Fitting a nanobody to a bacterial nucleotide pyrophosphohydrolase

The surface this nanobody covered on its target, a bacterial nucleotide pyrophosphohydrolase, centred on a helix near the N-terminus, where aspartates lay among small and nonpolar side chains. Neighbouring loops and the end of another helix completed the patch.

Target sequence: MTSTQSREQDLTLRDAQALVDTWMADRGWEYWHPLSQLARLTEEMGELARVVNHLYGEKPKKSTETLQDLGLEMADVVYTLICLANSQGIDMQSSLEEVLEKYRHRDADRYPTADRKPPALLLGDQETEA

Starting nanobody: QVQLVETGGGLVQPGGSLRLSCTASGFDFEDYYMRWVRQAPGKGLEWLSGIFSYSGYTTYADSVKGRFTISRDNAKNTLYLQMNSLQPDDTAVYFCAARNARISPVVLKQRRKIYWGQGTQVTVSS

Predicted complex (target, then binder):
């Protein structure tokens, strides 16, 4: 028998969904109706937009806003999506993998096969041999 | 039929160590979030630690962090708790608990059910 702890813990997307659902279950909380969750997601997107505007917009904002604050607002958006996914029984990891595969095929369709180069969008503007 | 059976409890001197085991049957162990909970004499339930199957991600209560290590062996359907540096206030009945952590439409309703073991007594005294 061996311990499963061999390095710093990484929280996978699947286990993040399970962790949030465990928090909800432990407290006896129910997920909101999907439309209410969508409204909350819109609110969280607004908060994200506010921070982006404070950091990069035309009007200078609070001197205390940081890239860490941006990261936390992004995490709030992800958390809200996790709640929606949990409430609908959706495995976000599988959905994300499918979307990424879709984008990979979309780039292939945009760049016909003769003399093909790697898409610049995925590698920046570097010219590379595929 | 779901069954959780804890073993490994006993009497130990302060500063000592014990390893608890919880053997599970009647469900797909890999789909379950497993945790340890204890109840000291005259007190309520105290959550101690949990472990997720997919990544092995673990969580600990502050009271046991650094002293206790949770682990699982999915091939043996067994959950473990290694307890080091035990003190008299660790005296309690220790329970394992299981809850389905699989995210799918089929499992949603059943995810709220918690299965409990019978508990094993740990006594820390001189």
């Amino acid at each position: 028998m061996t311990s499963t702890q061999s390095r710093e813990q990484d929280l996978t997307l699947r286990d993040a969904q399970a962790l949030v659902d465990t928090w909800m279950a432990d407290r006896g909380w129910e997920y909101w109706h999907p439309l209410s969750q969508l409204a909350r997601l819109t609110e969280e997107m607004g908060e994200l937009a506010r921070v982006v505007n404070h950091l990069y917009g035309e009007k200078p904002k609070k001197s205390t806003e940081t890239l860490q604050d941006l990261g936390l607002e992004m995490a709030d958006v992800v958390y809200t999506l996790i709640c929606l996914a949990n409430s609908q029984g959706i495995d976000m990891q599988s959905s994300l993998e499918e979307v990424l595969e879709k984008y990979r095929h979309r780039d292939a369709d945009r760049y016909p096969t003769a003399d093909r180069k790697p898409p610049a969008l995925l590698l920046g503007d570097q010219e590379t041999e595929a | 039929q779901v069954q959780l059976v804890e073993t490994g409890g006993g009497l130990v001197q302060p500063g000592g160590s014990l390893r608890l085991s919880c053997t599970a049957s009647g469900f797909d162990f890999e789909d379950y979030y497993m945790r340890w909970v204890r109840q000291a004499p005259g007190k309520g339930l105290e959550w101690l630690s949990g472990i997720f199957s997919y990544s092995g991600y673990t969580t600990y209560a502050d009271s046991v962090k650094g002293r206790f290590t949770i682990s699982r062996d999915n091939a043996k359907n067994t959950l473990y708790l290694q307890m080091n540096s035990l003190q008299p206030d660790d005296t309690a009945v220790y329970f394992c608990a299981a809850r389905n952590a699989r995210i799918s439409p089929v499992v949603l309703k059943q995810r709220r059910k918690i299965y409990w073991g019978q508990g094993t007594q740990v006594t820390v005294s001189s």

Every structure and effect on binding described here was computed by a predictive model, and none was measured. Each round altered the template, meaning the best nanobody so far. Residues are numbered sequentially along each chain, without an antibody numbering scheme.

The first round, R99S in CDR3, was predicted to weaken binding. The arginine had formed a salt bridge with target D21 and a hydrogen bond to target T22. The variant could not be placed reliably, but a short, neutral serine probably could not replace those interactions.

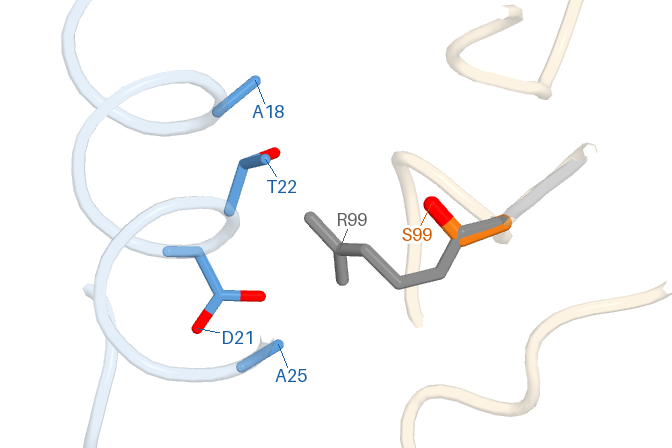
R99S overlaid on the template's pose, with the old side chain gray, the new one orange and target A18, D21, T22 and A25 blue. The close-ups each come from a single predicted structure, whose polar contacts are dashed; a bond that most other predictions lack is treated as absent in the text.

Combining R35N, F52R, Y54H and A101Y was predicted to impair binding. Binder R35 had paired with target D26, while F52 lay against target D15, A18 and L19, and Y54 against that same aspartate. No dependable pose emerged, so lost charge pairing and lost aromatic packing were both possible causes.

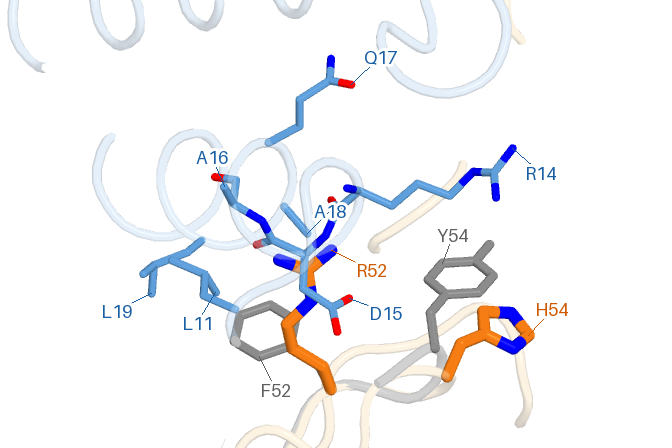
F52R and Y54H on the template's pose, near target D15, A18 and L19.

With S104R, the prediction was for weaker binding. The serine had only grazed target G89, and the arginine's placement was uncertain. There may have been too little room for a long side chain.

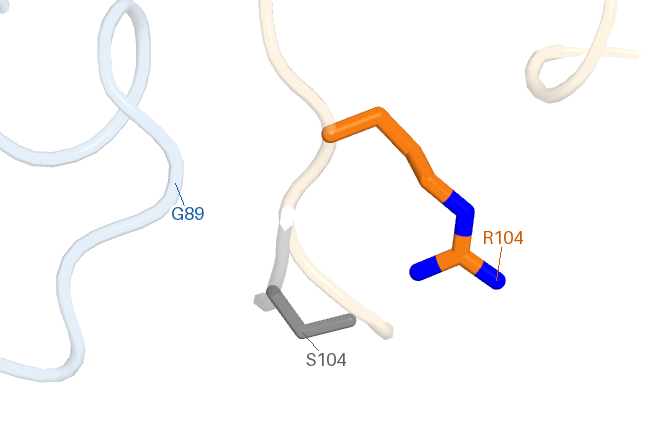
S104R superimposed on the template beside target G89.

R35Y, R99Y and I103S together were predicted to weaken binding. They removed the arginines that paired with target D26 and D21, plus an isoleucine resting on target N86, G89 and I90. The model found no convincing arrangement, and any of these losses could have mattered.

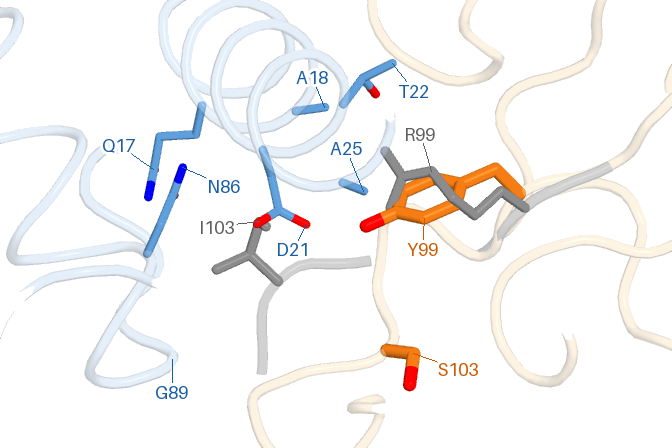
R99Y and I103S on the template's pose, with target D21, T22, N86 and G89.

In CDR2, S55K was predicted to impair binding. The serine had hydrogen-bonded to target D15 through both backbone and side chain. Lysine's contacts were unresolved, but despite its complementary charge it may have been too long for that close fit.

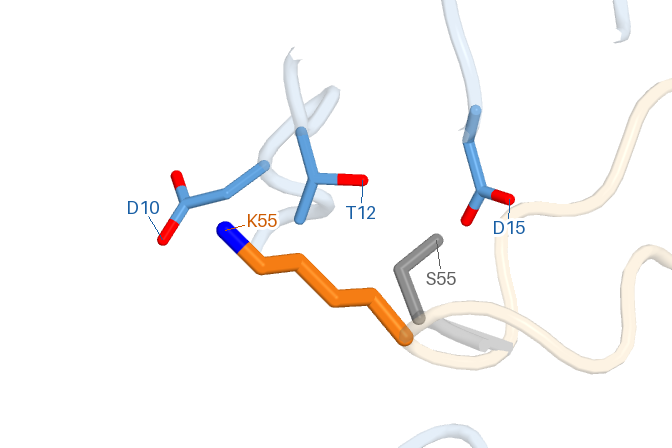
S55K overlaid on the template near target D10, T12 and D15.

Next came F52L, R99K and N100Q, which were predicted to weaken binding. Binder F52 and R99 had both touched the target's helix, whereas N100 had no stable partner. Without a trustworthy pose, the contacts could not explain the result.

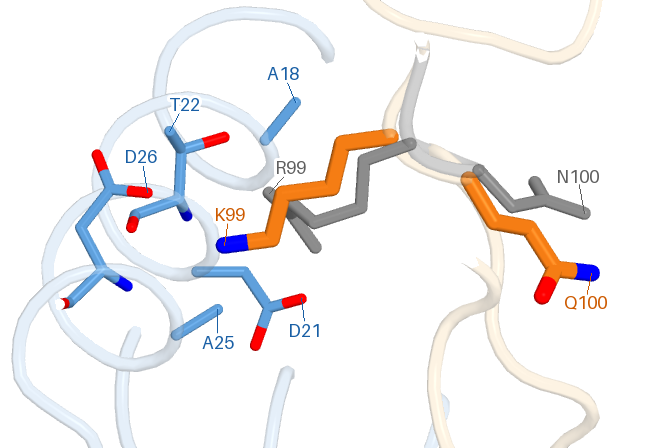
R99K and N100Q on the template's pose, facing target D21, T22 and D26.

F52L and R99K, this time with S104T and Q110E, were predicted to strengthen binding, and all four entered the template. The leucine packed against target D15 and L19, and binder Y33 and Y57 now reached L19 too. The lysine kept the salt bridge to target D21 and lay along T22 and A25. Binder T104 still only brushed target G89, and E110 had no lasting contact. Meanwhile, binder S55 lost its backbone hydrogen bond and R111 some packing.

Since F52L and R99K also appeared in the previous round, the difference lay in adding S104T and Q110E, omitting N100Q, or both.

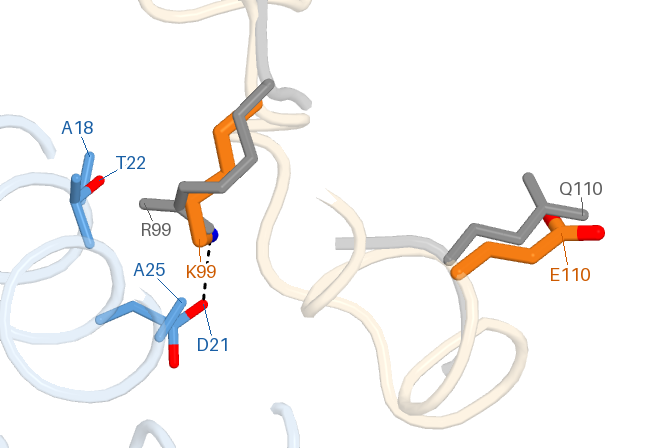
R99K and Q110E, with target A18, D21, T22 and A25.

Y54G was predicted to improve binding and was kept. The tyrosine no longer had a steady target contact in this template, and glycine made none, although binder R111 regained its packing against target D21. Glycine may have let CDR2 settle more comfortably.

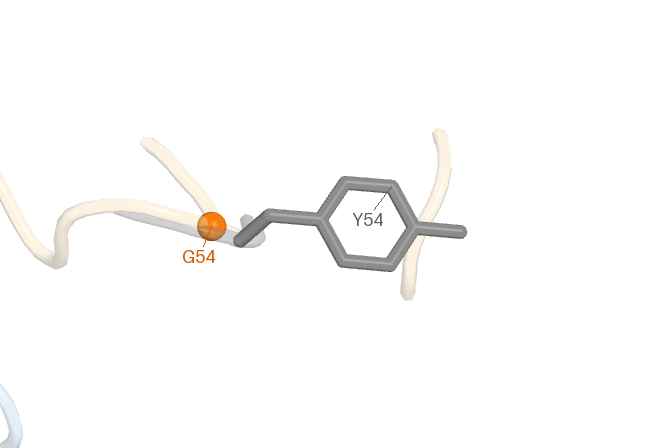
Y54G, with no target residue close enough to draw.

The set Y33P, G56M, Y57W and I103M was predicted to weaken binding sharply. The two tyrosines had covered target Q9, D10, L11, L19 and T22, the isoleucine had met target D21, N86 and G89, and the glycine had skimmed target T4. The variant had no reliable pose. Disrupted packing or a backbone strained by proline could each have contributed.

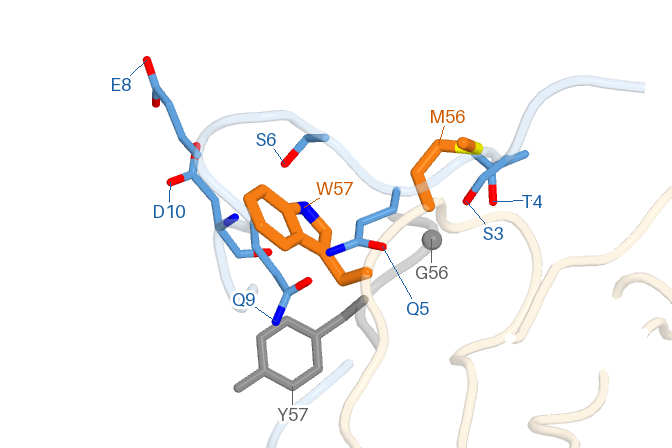
Y57W and G56M laid onto the template near target T4, Q9 and D10.

Stronger binding was predicted for S53G, N100Q and V107T, which were carried forward. None of the old side chains had held the target, and of the new ones only Q100 touched it, lightly, at D21. Elsewhere, binder L108 packed against target Y31, and binder R112 recovered the salt bridge to target E30 seen at the start. This suggested an indirect effect on loop shape, though no single substitution could be credited.

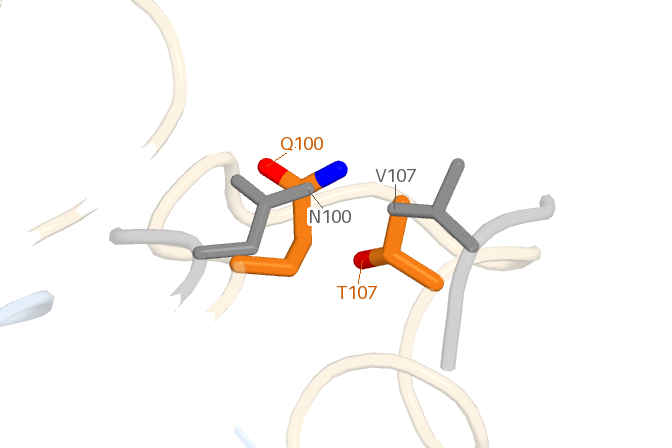
N100Q and V107T, with no target residue within drawing range.

I103T was predicted to impair binding severely. Isoleucine had fitted against target D21, N86 and G89, and the threonine variant could not be positioned with confidence. Threonine is similarly branched but smaller and polar, so the site probably favored isoleucine's nonpolar bulk.

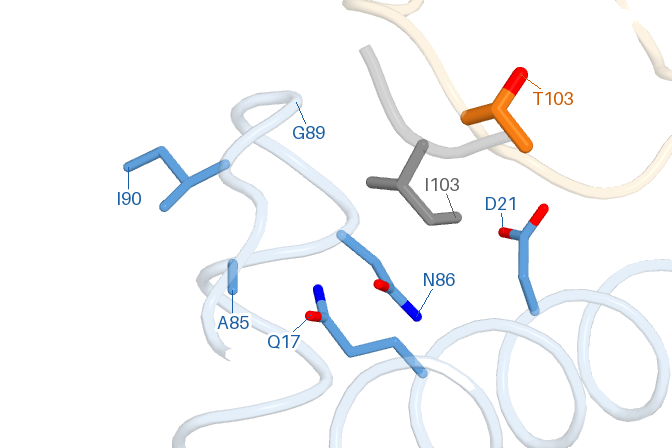
I103T among target Q17, D21, N86 and G89.

For I114K, the model predicted much weaker binding. The isoleucine had made only glancing contact with target D26, and no clear pose showed lysine pairing with that acid. So light a contact did not explain so large an effect.

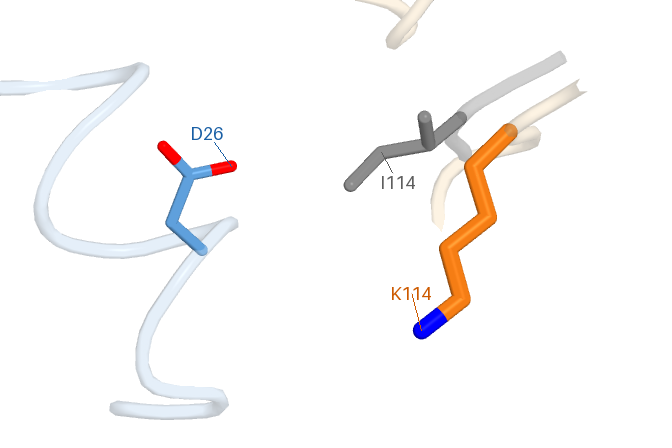
I114K beside target D26.

V106E was predicted to strengthen binding and joined the template. Neither valine nor glutamate contacted the target consistently, and binder L108 lost its packing against target Y31. The contacts left this gain unexplained.

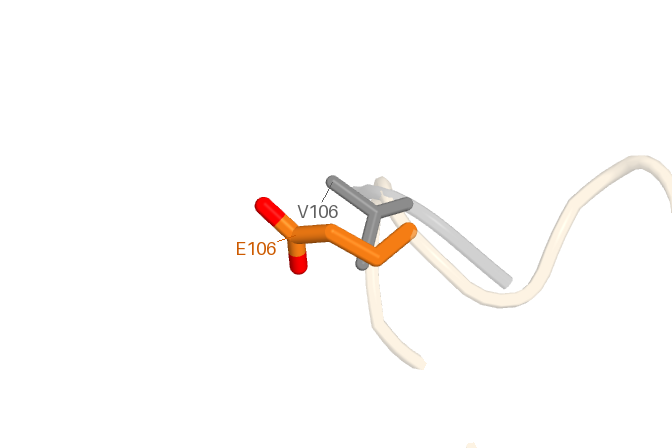
V106E, with no target residue near enough to show.

Y57L left predicted binding about the same, so the template kept its tyrosine. The ring had spanned target Q9, D10, L11 and L19, while leucine touched target Q9 and D15. Apparently either kind of packing could serve.

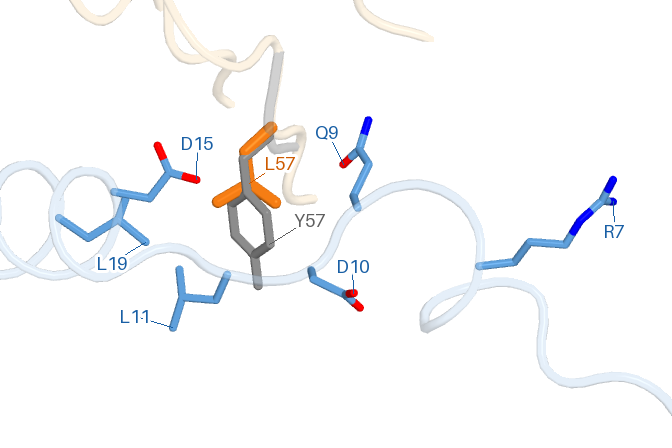
Y57L with target Q9, D10, L11, D15 and L19.

R111Y was predicted to weaken binding greatly. Arginine had made a salt bridge with target D21 and a hydrogen bond to the backbone of target N86. Tyrosine packed against target D21 and Y31 but made neither bond, and binder P105 lost its contact with target G89. New contacts from binder R112 to target M24, A25 and W29 did not compensate, suggesting that the charged link between the two helices mattered.

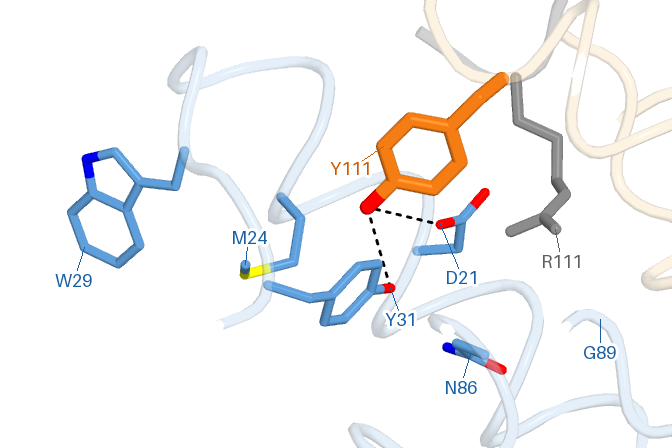
R111Y near target D21, Y31, N86 and G89.

The substitution T58P was predicted to impair binding. Threonine had hydrogen-bonded to target Q9 through its backbone and side chain, whereas proline merely rested against it. Proline lacks both a hydroxyl and a backbone NH, which likely accounted for the loss.

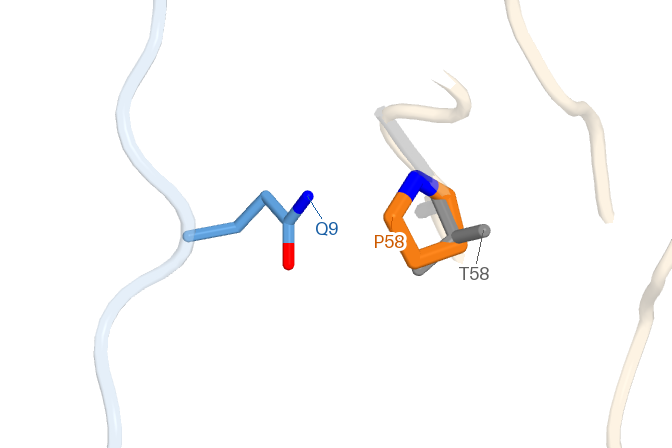
T58P next to target Q9.

Restoring three starting residues with G53S, K99R and Q100N was predicted to weaken binding substantially. Lysine had paired with target D21, but arginine turned to target D26, retaining packing only on A25. Binder position 100 lost its light touch on target D21, position 53 stayed out of contact, and Y33 left target L19. The switched salt bridge may have contributed, although arginine had reached D21 in the starting design and was not tested alone here.

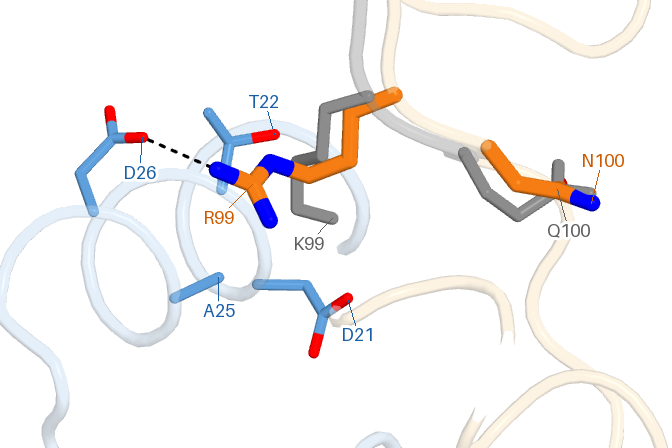
K99R and Q100N, with target D21, T22, A25 and D26.

The best design overall was the template established by V106E, carrying F52L, S53G, Y54G, R99K, N100Q, S104T, V106E, V107T and Q110E. It was predicted to bind far better than the starting nanobody, with moderate confidence in the modelled interface.

Final nanobody: QVQLVETGGGLVQPGGSLRLSCTASGFDFEDYYMRWVRQAPGKGLEWLSGILGGSGYTTYADSVKGRFTISRDNAKNTLYLQMNSLQPDDTAVYFCAAKQARITPETLKERRKIYWGQGTQVTVSS

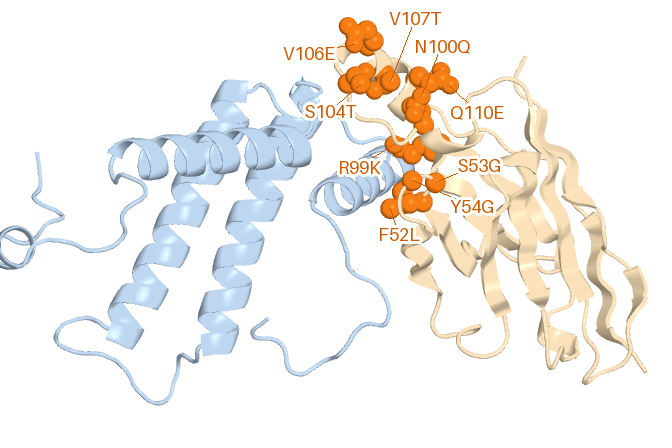
The final complex, with the target pale blue, the binder pale orange and side chains that differ from the start as orange spheres.

Against this target, the predictions favored positive side chains placed to meet its acids: binder K99 and R111 at target D21, R35 at target D26, and R112 at target E30. They also favored aromatic or nonpolar packing, with binder Y33, L52 and Y57 around target L19, and binder I103 and P105 by target G89. Leucine was tolerated at binder position 57, and isoleucine was preferred to lysine at 114. Small hydroxyl side chains suited binder positions 55 and 58, where they hydrogen-bonded to target D15 and Q9.

The changes to avoid, by the same predictions, were removing the charge at binder position 99 or 111, putting a small polar residue at 103, and placing proline at 58. Adding positive charge at 55, 104 or 114 was also unfavorable, so an acidic surface was not by itself a reason to add lysine or arginine.